Researcher: A phenylalanine on one of the target's helices stands out, wrapped in side chains from the binder's second and third helices. The target is a bacterial bifunctional deaminase-reductase C-terminal domain-containing protein from the Terrabacteria group, paired with a 63-residue minibinder.

Target sequence: MSLDGFIAGPDDSMDWAFAYGETTSLANETMKRIGAILAGRRWYQLATERWNGVGGIYGGAYDGRVFVLTHRPSDKSEDPRINFVSDGIEEAVATAQTAAGDRDVGIFGASLSQQCLQAGLLDEIVIHLAPVLLGGGVELFSGGDGKRIDLERISLGKGEQLTDLRFRVVKQ

Starting binder: MTPDEAERLERAENGIGFVPVESFEPQTTALYRRLLEEAEARGDEEAVARVKREFHDVMRAYL

This is the structural model for those sequences.
Amino acid sequence: MSLDGFIAGPDDSMDWAFAYGETTSLANETMKRIGAILAGRRWYQLATERWNGVGGIYGGAYDGRVFVLTHRPSDKSEDPRINFVSDGIEEAVATAQTAAGDRDVGIFGASLSQQCLQAGLLDEIVIHLAPVLLGGGVELFSGGDGKRIDLERISLGKGEQLTDLRFRVVKQ
Amino acid sequence: MTPDEAERLERAENGIGFVPVESFEPQTTALYRRLLEEAEARGDEEAVARVKREFHDVMRAYL
Repeated sequence: MSLDGFIAGPDDSMDWAFAYGETTSLANETMKRIGAILAGRRWYQLATERWNGVGGIYGGAYDGRVFVLTHRPSDKSEDPRINFVSDGIEEAVATAQTAAGDRDVGIFGASLSQQCLQAGLLDEIVIHLAPVLLGGGVELFSGGDGKRIDLERISLGKGEQLTDLRFRVVKQ
Repeated sequence: MTPDEAERLERAENGIGFVPVESFEPQTTALYRRLLEEAEARGDEEAVARVKREFHDVMRAYL
């Protein structure tokens, strides 16, 4: 994420992110805690076109279960790791949590992450902060209703250029 | 023990996982940076364009 809160540049440019292609201790710890992934149907379509399924998650280091939130009850996949959930976001999170057990449910997609935050289902936010100002583009959290959501800092880390922040979401 | 460690311990005792989100996925970014550097080093302009396009498409999946 840029210092000014963008995850993509004004023209959906991602070239800025190449300069920050490093793995940090917090990034590795976060990945190792993942026991299940919850993603949107749009993420699944793109991942299928590029990776023939879930093979590209965390640069190929993740081979666990993926739950895909969909509005289509008839969606199916030949990959046994992919599970469609059509009963809404609360049920999708609960199903993924059951599969994860005492491990974490990773959320893929800014739209899905915003929906989880609004529903009070998001527990943590991990920021990989890059030393760049993009001046515009796509925000990580943009669809709020102006309500303040308080955070507690759990941990702080650094890479060569990245500043890593882990927050707990304070639930009301 | 930190407040985070205490909360994770309590949830683990009850079989309840946490729901984190990451701002972007650095492991995939690191992979595509290496692929770009390799393509540039061999002067393969088609591979450079392909790596940039694929990285752009992949990172857009997180939008």

Modeller: Every structure and binding effect here is computed, not measured in a laboratory. Each step makes substitutions in the template, the best binder so far. Residues belong to the binder unless labelled as the target's.

Researcher: Does p.Phe55Asp weaken or strengthen binding?

Modeller: It weakens predicted binding. Phe55, in helix 3, rests against target Met14, Ala17 and Phe18, whereas the variant cannot be placed reliably. A short, charged side chain probably suits this hydrophobic patch poorly.

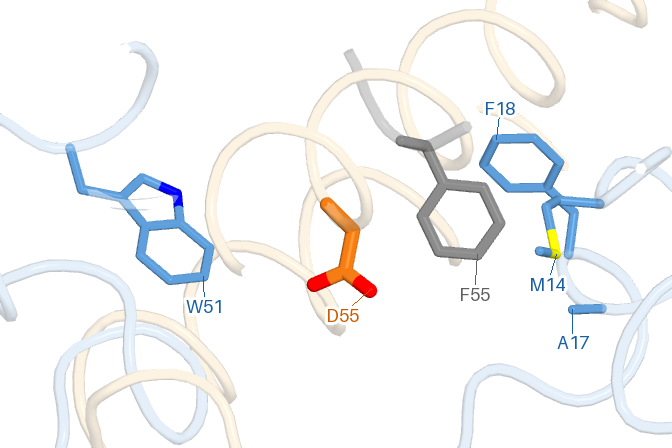
p.Phe55Asp, overlaid on the earlier pose, with the old side chain gray, the new one orange and target Met14, Ala17, Phe18 and Trp51 blue. The close-ups each come from a single predicted structure, whose polar contacts are dashed; the discussion ignores those that don't recur across predictions.

Researcher: Tell me whether p.Ala61Asn raises binding.

Modeller: It doesn't; predicted binding falls. Ala61, in helix 3, fits against target Trp43 and Leu46. Asparagine leaves the pose uncertain, perhaps because it is too large and polar for that spot.

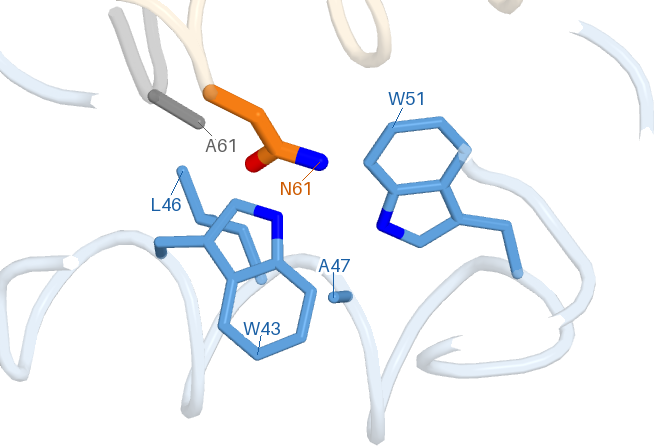
p.Ala61Asn beside target Trp43, Leu46, Ala47 and Trp51.

Researcher: Should I prioritize p.Ile16Gln?

Modeller: Yes, predicted binding rises sharply, and this becomes the template. Both loop residues only graze target Gln97, Gly101 and Asp102, so local contacts don't explain the gain. Elsewhere, binder Phe18 and Gln27 gain hydrogen bonds to target Asp104 and Asn28, respectively.

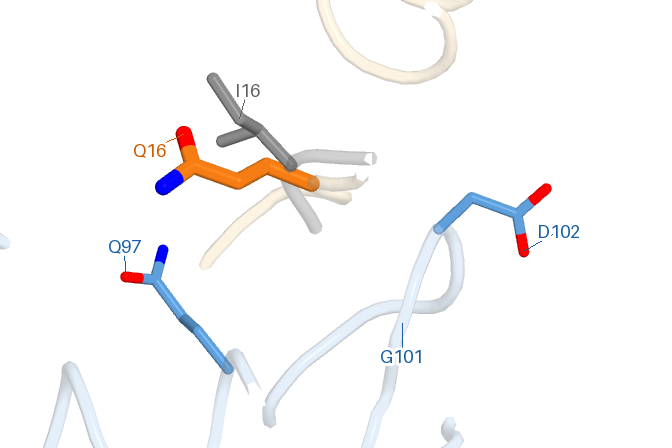
p.Ile16Gln near target Gln97, Gly101 and Asp102.

Researcher: Are p.Asp4Tyr, p.Val19Ile and p.Pro26Leu together expected to increase affinity?

Modeller: Yes, a large increase is expected, and all three are kept. In helix 1, Tyr4 gives up salt bridges but replaces a like-charge encounter with target Glu124 by a hydrogen bond. Loop residue Ile19 reaches target Val93, and Leu26 in helix 2 adds target Thr24. Less repulsion and fuller packing may both help, but their shares are unclear.

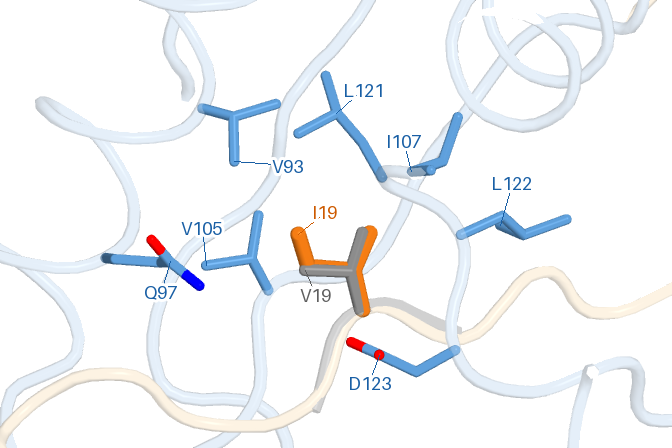
p.Val19Ile among target Val93, Gln97, Ile107 and Leu122.

Researcher: True or false: combining p.Leu26Phe, p.Arg33Leu and p.Tyr62Ile loosens binding relative to the template.

Modeller: True, modelled binding is much weaker. Phe26 loses target Thr24. Leu33, in helix 2, cannot make arginine's hydrogen bond to the backbone of target Ala19. Position 62, in helix 3, trades target Phe108 for Trp43. Any of these could contribute.

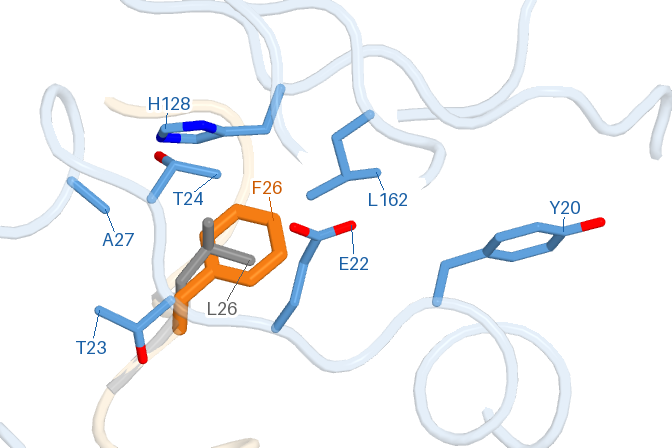
p.Leu26Phe beside target Thr24, Ala27, His128 and Leu162.

Researcher: Do p.Ala12Arg, p.Thr28Val and p.Arg60Glu weaken or strengthen binding?

Modeller: Together they greatly weaken predicted binding. Arg12, in helix 1, still touches target Asp102. Val28, in helix 2, lacks the hydroxyl that bonds to the backbone of target Gly59. In helix 3, Glu60 switches the salt bridge from target Asp12 to Arg42, which apparently cannot offset the losses.

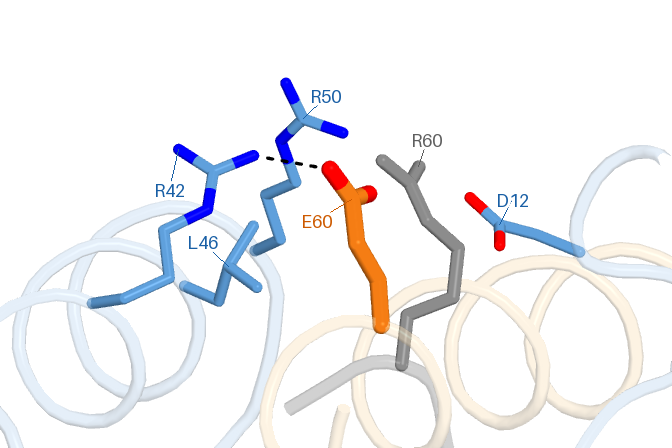
p.Arg60Glu near target Asp12, Arg42 and Leu46.

Researcher: Does combining p.Gln16Ser, p.Ala30Tyr and p.Lys52Met raise binding?

Modeller: No, computed binding drops steeply. Ser16 stays peripheral, Tyr30 in helix 2 touches target Gly21 as well as Glu22, and Met52 in helix 3 retains target Phe18. These modest differences leave the drop unexplained.

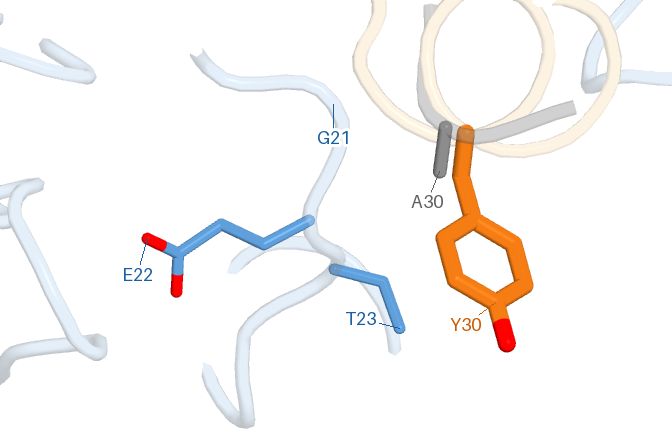
p.Ala30Tyr beside target Gly21, Glu22 and Thr23.

Researcher: Is p.Val58Glu worth prioritizing?

Modeller: Not particularly; predicted binding is about the same, so Val58 stays. This helix 3 position exchanges contact with target Trp51 for target Arg50 and Gly55, apparently an even trade.

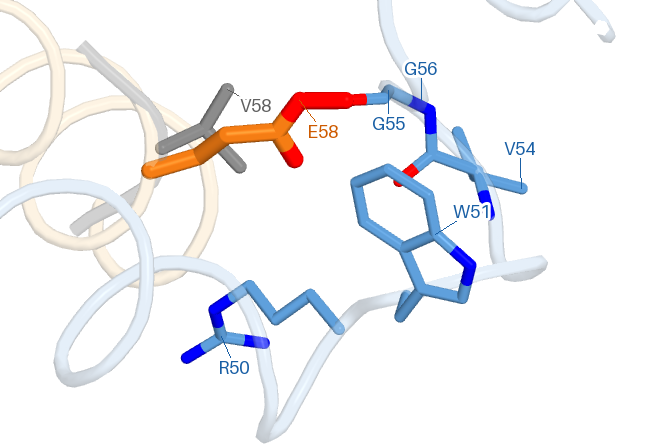
p.Val58Glu near target Arg50, Trp51 and Gly55.

Researcher: Is p.Ser23Gly expected to increase affinity?

Modeller: No, a decrease is expected. Glycine preserves this loop's backbone pairing with target Val126, but loses serine's packing against target Ile127 and its hydrogen bond to the backbone of target His128. The hydroxyl probably helps anchor the loop, which glycine may also make more flexible.

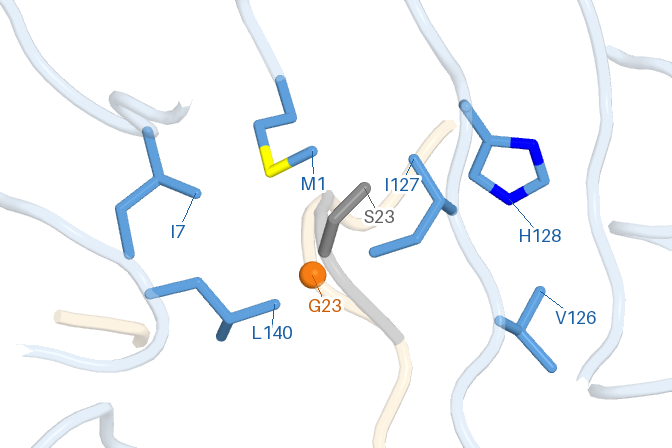
p.Ser23Gly beside target Val126, Ile127 and His128.

Researcher: True or false: the variant with p.Tyr4Val, p.Gln27Ile and p.Ala30Pro binds less tightly than the template.

Modeller: True, far less tightly in the prediction, and no dependable pose emerges. Valine and isoleucine cannot reproduce the hydrogen bonds from Tyr4 to target Glu124 and from Gln27 to target Ala27 and Asn28. Proline may also distort helix 2, where Ala30 meets target Glu22.

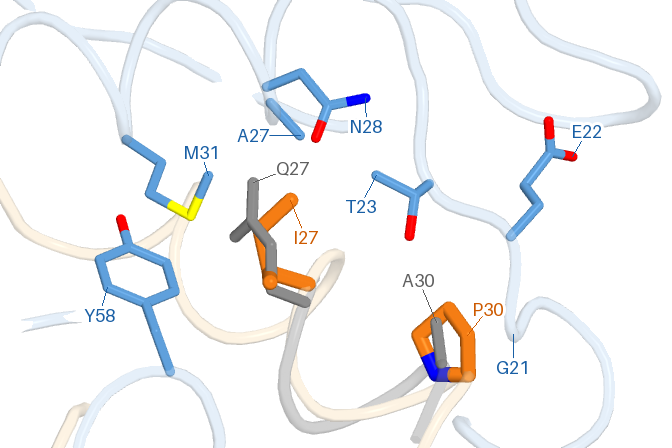
p.Gln27Ile and p.Ala30Pro near target Glu22, Ala27, Asn28 and Tyr58.

Researcher: Do p.Tyr4Asp, p.Ile19Val and p.Phe24Glu strengthen binding or weaken it?

Modeller: They weaken modelled binding greatly, and the pose shifts. Asp4 has no lasting contact, and the backbone at position 19 pairs with target Val105 and Ile107 instead of Asp123 and Glu124. Loop position 24 leaves target Trp16 and His128 for target Ile57, Tyr58 and Phe108. With so much rearranged, no single substitution can be blamed.

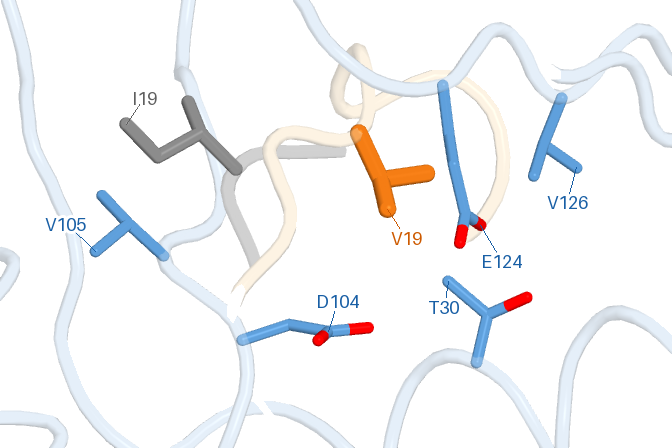
p.Ile19Val near target Asp104, Val105 and Val126, with the old binder overlaid on the new pose.

Researcher: Say whether p.Gly17Lys, p.Val58Met and p.Met59Gly raise binding.

Modeller: They don't; predicted binding is much lower. Loop residue Lys17 adds contacts along target Gly101 to Arg103, while neighboring binder Phe18 loses its hydrogen bond to target Asp104. Met58 retains target Trp51, but Gly59 hardly reaches target Met14. Lost hydrophobic packing or a disturbed loop could be responsible.

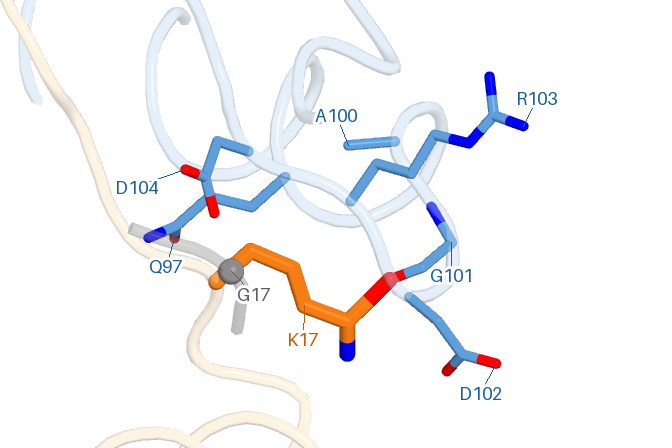
p.Gly17Lys beside target Gln97, Gly101, Asp102 and Arg103.

Researcher: Should I prioritize a binder with p.Gln16Lys, p.Ser23Leu and p.Arg60Trp?

Modeller: No, computed binding falls. Lys16 remains at the fringe. Leu23 finds target Ile7, Ala110 and Leu140 but forfeits the hydrogen bonds to target Val126 and His128. Trp60 touches target Asp12 without arginine's salt bridge. Here, added hydrophobic surface seems a poor exchange for polar bonds.

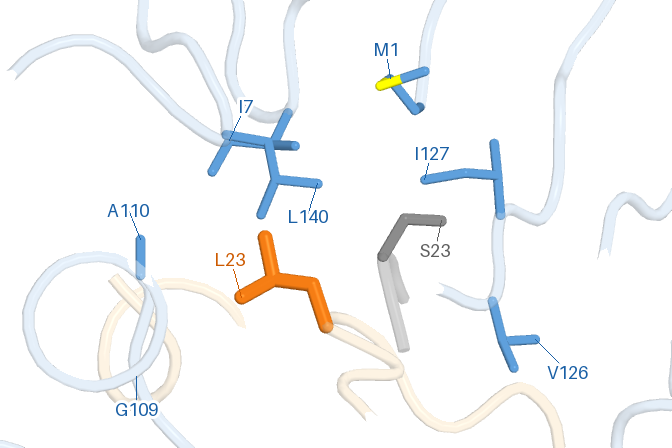
p.Ser23Leu among target Ile7, Ala110, Val126 and Leu140.

Researcher: Should I expect higher affinity from p.Phe18Tyr, p.Leu26Phe and p.Arg60Lys?

Modeller: No, lower affinity is expected. In the binder's loop, Tyr18 loses contact with target Asp104 and Arg168. Phe26 leaves target Thr24 and Ala27 for Tyr20 and Gly21, while Lys60 keeps the salt bridge to target Asp12. Both variants containing Phe26 fare worse, though neither isolates it.

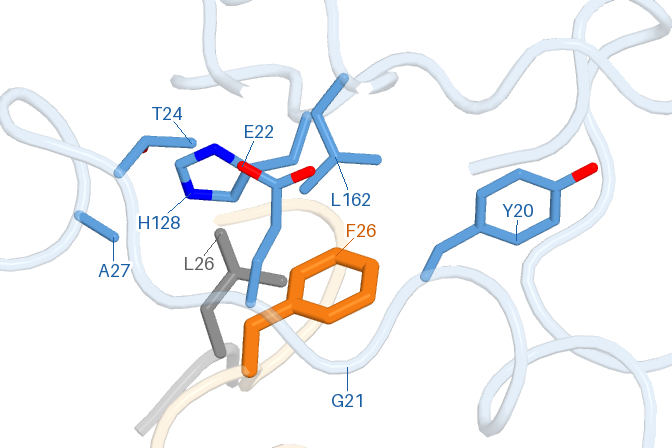
p.Leu26Phe near target Tyr20, Gly21, His128 and Leu162.

Researcher: True or false: p.Ile19Tyr makes binding less tight.

Modeller: True, and the predicted loss is large. Ile19 nestles against target Val93 and Ile107 while its backbone pairs with target Asp123 and Glu124. The variant has no trustworthy pose, suggesting that tyrosine is too bulky here.

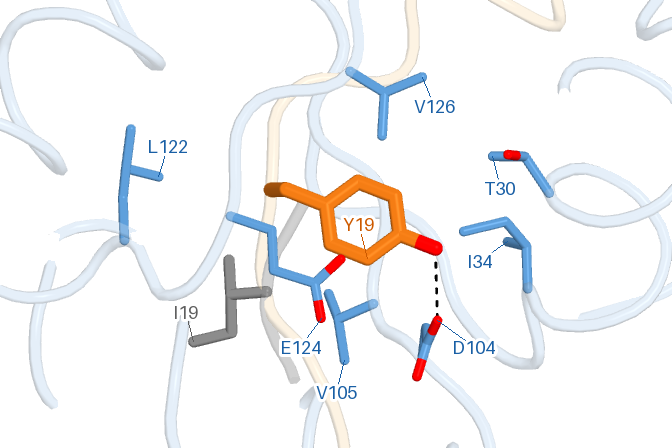
p.Ile19Tyr near target Asp104, Val105, Leu122 and Glu124.

Researcher: Do p.Ile19Val, p.His56Arg and p.Val58Ile weaken or strengthen binding?

Modeller: Neither; predicted binding is about steady, and the template stays. Val19 loses target Val93 but keeps its backbone bonds, so valine need not shift the pose. In helix 3, Arg56 adds contacts with target Asp11 and Met14, and Ile58 retains target Trp51.

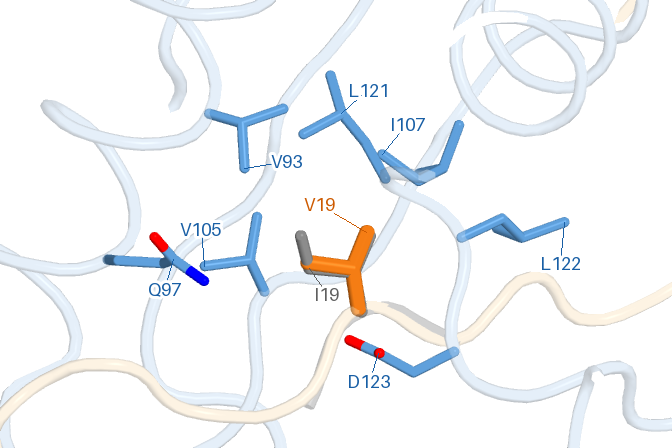
p.Ile19Val among target Val93, Ile107 and Asp123.

Researcher: Tell me whether p.Phe24Ile, p.Glu25Asp and p.Thr29Val raise binding.

Modeller: They do in the prediction, and all three enter the template. Ile24 keeps target His128 but loses target Trp16. Next along the loop, the shorter Asp25 adds a hydrogen bond to the backbone of target Tyr58 and touches target Phe108. Val29, in helix 2, meets target Ala17 and Gly21 as threonine does. A better seated loop is plausible, but no substitution earns the credit alone.

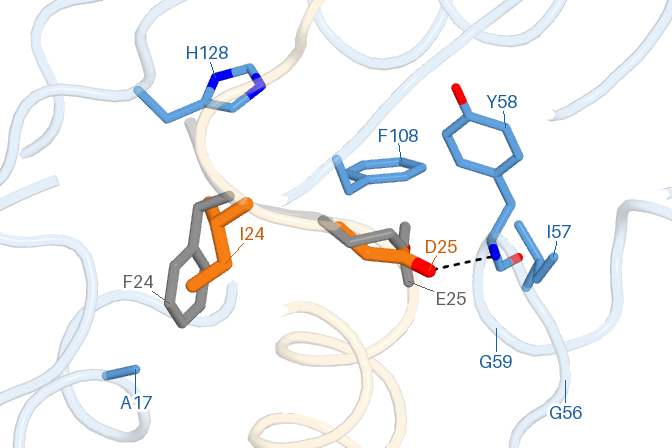
p.Phe24Ile and p.Glu25Asp beside target Tyr58, Phe108 and His128.

Researcher: Does p.His56Asn deserve priority?

Modeller: Not especially; computed binding hardly changes, so His56 stays. Asparagine hydrogen-bonds to target Met14 and Asp15 instead of Asp12, while binder Arg60 loses its salt bridge to target Asp12. The gains and losses may cancel.

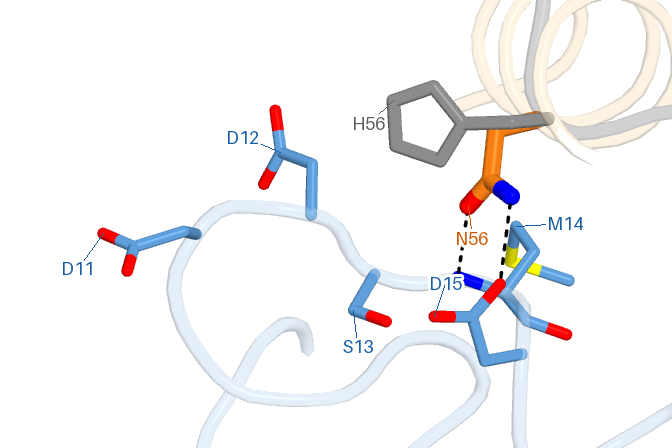
p.His56Asn near target Asp12, Met14 and Asp15.

Researcher: Is p.Val58Arg expected to increase affinity?

Modeller: No, little change is expected, and the template stands. Val58 has no persistent contact in this template. Arginine reaches target Trp51 and bonds to the backbone of target Gly56, but the cost of immobilizing a long side chain may offset that.

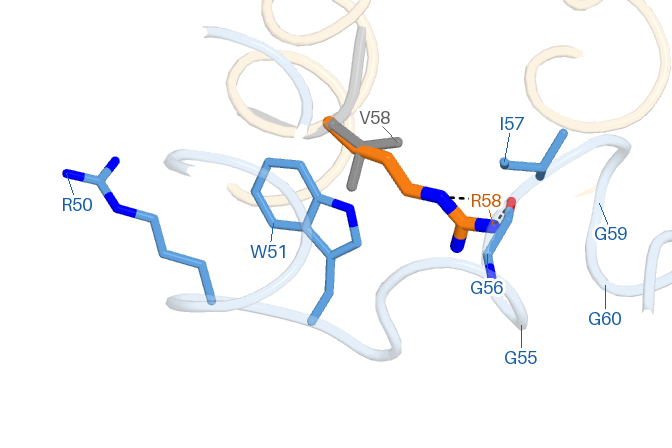
p.Val58Arg beside target Trp51, Gly55 and Gly56.

Researcher: Which design is best overall?

Modeller: The one carrying p.Asp4Tyr, p.Ile16Gln, p.Val19Ile, p.Phe24Ile, p.Glu25Asp, p.Pro26Leu and p.Thr29Val. Its predicted binding is far better than the starting binder's, and its interface is modelled with confidence.

Final binder: MTPYEAERLERAENGQGFIPVESIDLQTVALYRRLLEEAEARGDEEAVARVKREFHDVMRAYL

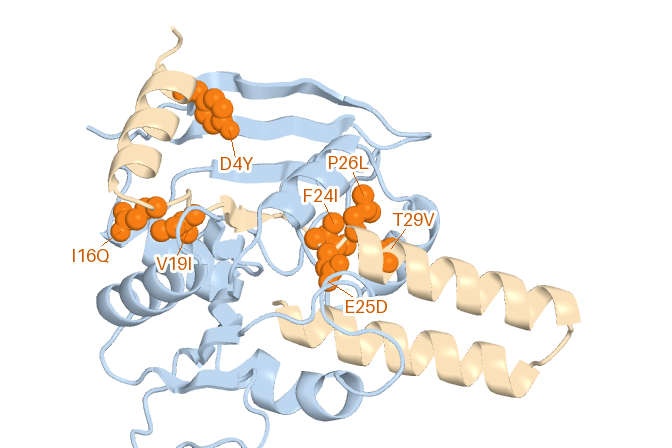
The final complex, with the target pale blue, the binder pale orange and side chains that differ from the start as orange spheres.

Researcher: What does this target want from a binder?

Modeller: The predictions favor backbone pairing between binder residues 18 to 23 and the target's strands, with isoleucine or valine at 19 and serine at 23. In helix 3, they favor aromatic Phe55 against target Met14 and Phe18, and small Ala61 against target Trp43 and Leu46. Glutamine is preferred over isoleucine at 16, for unclear reasons.

Tyr4, Ile19 and Leu26 are favored as one group, and Ile24, Asp25 and Val29 as another. Combined substitutions also suggest, less firmly, keeping the hydrogen-bonding side chains of Gln27, Thr28 and Arg33, hydrophobic Met59 and a positive charge at 60. Positions 56 and 58 accept several side chains without predicted gain. The clearest things to avoid are aspartate at 55, asparagine at 61, glycine at 23 and a bulky tyrosine at 19.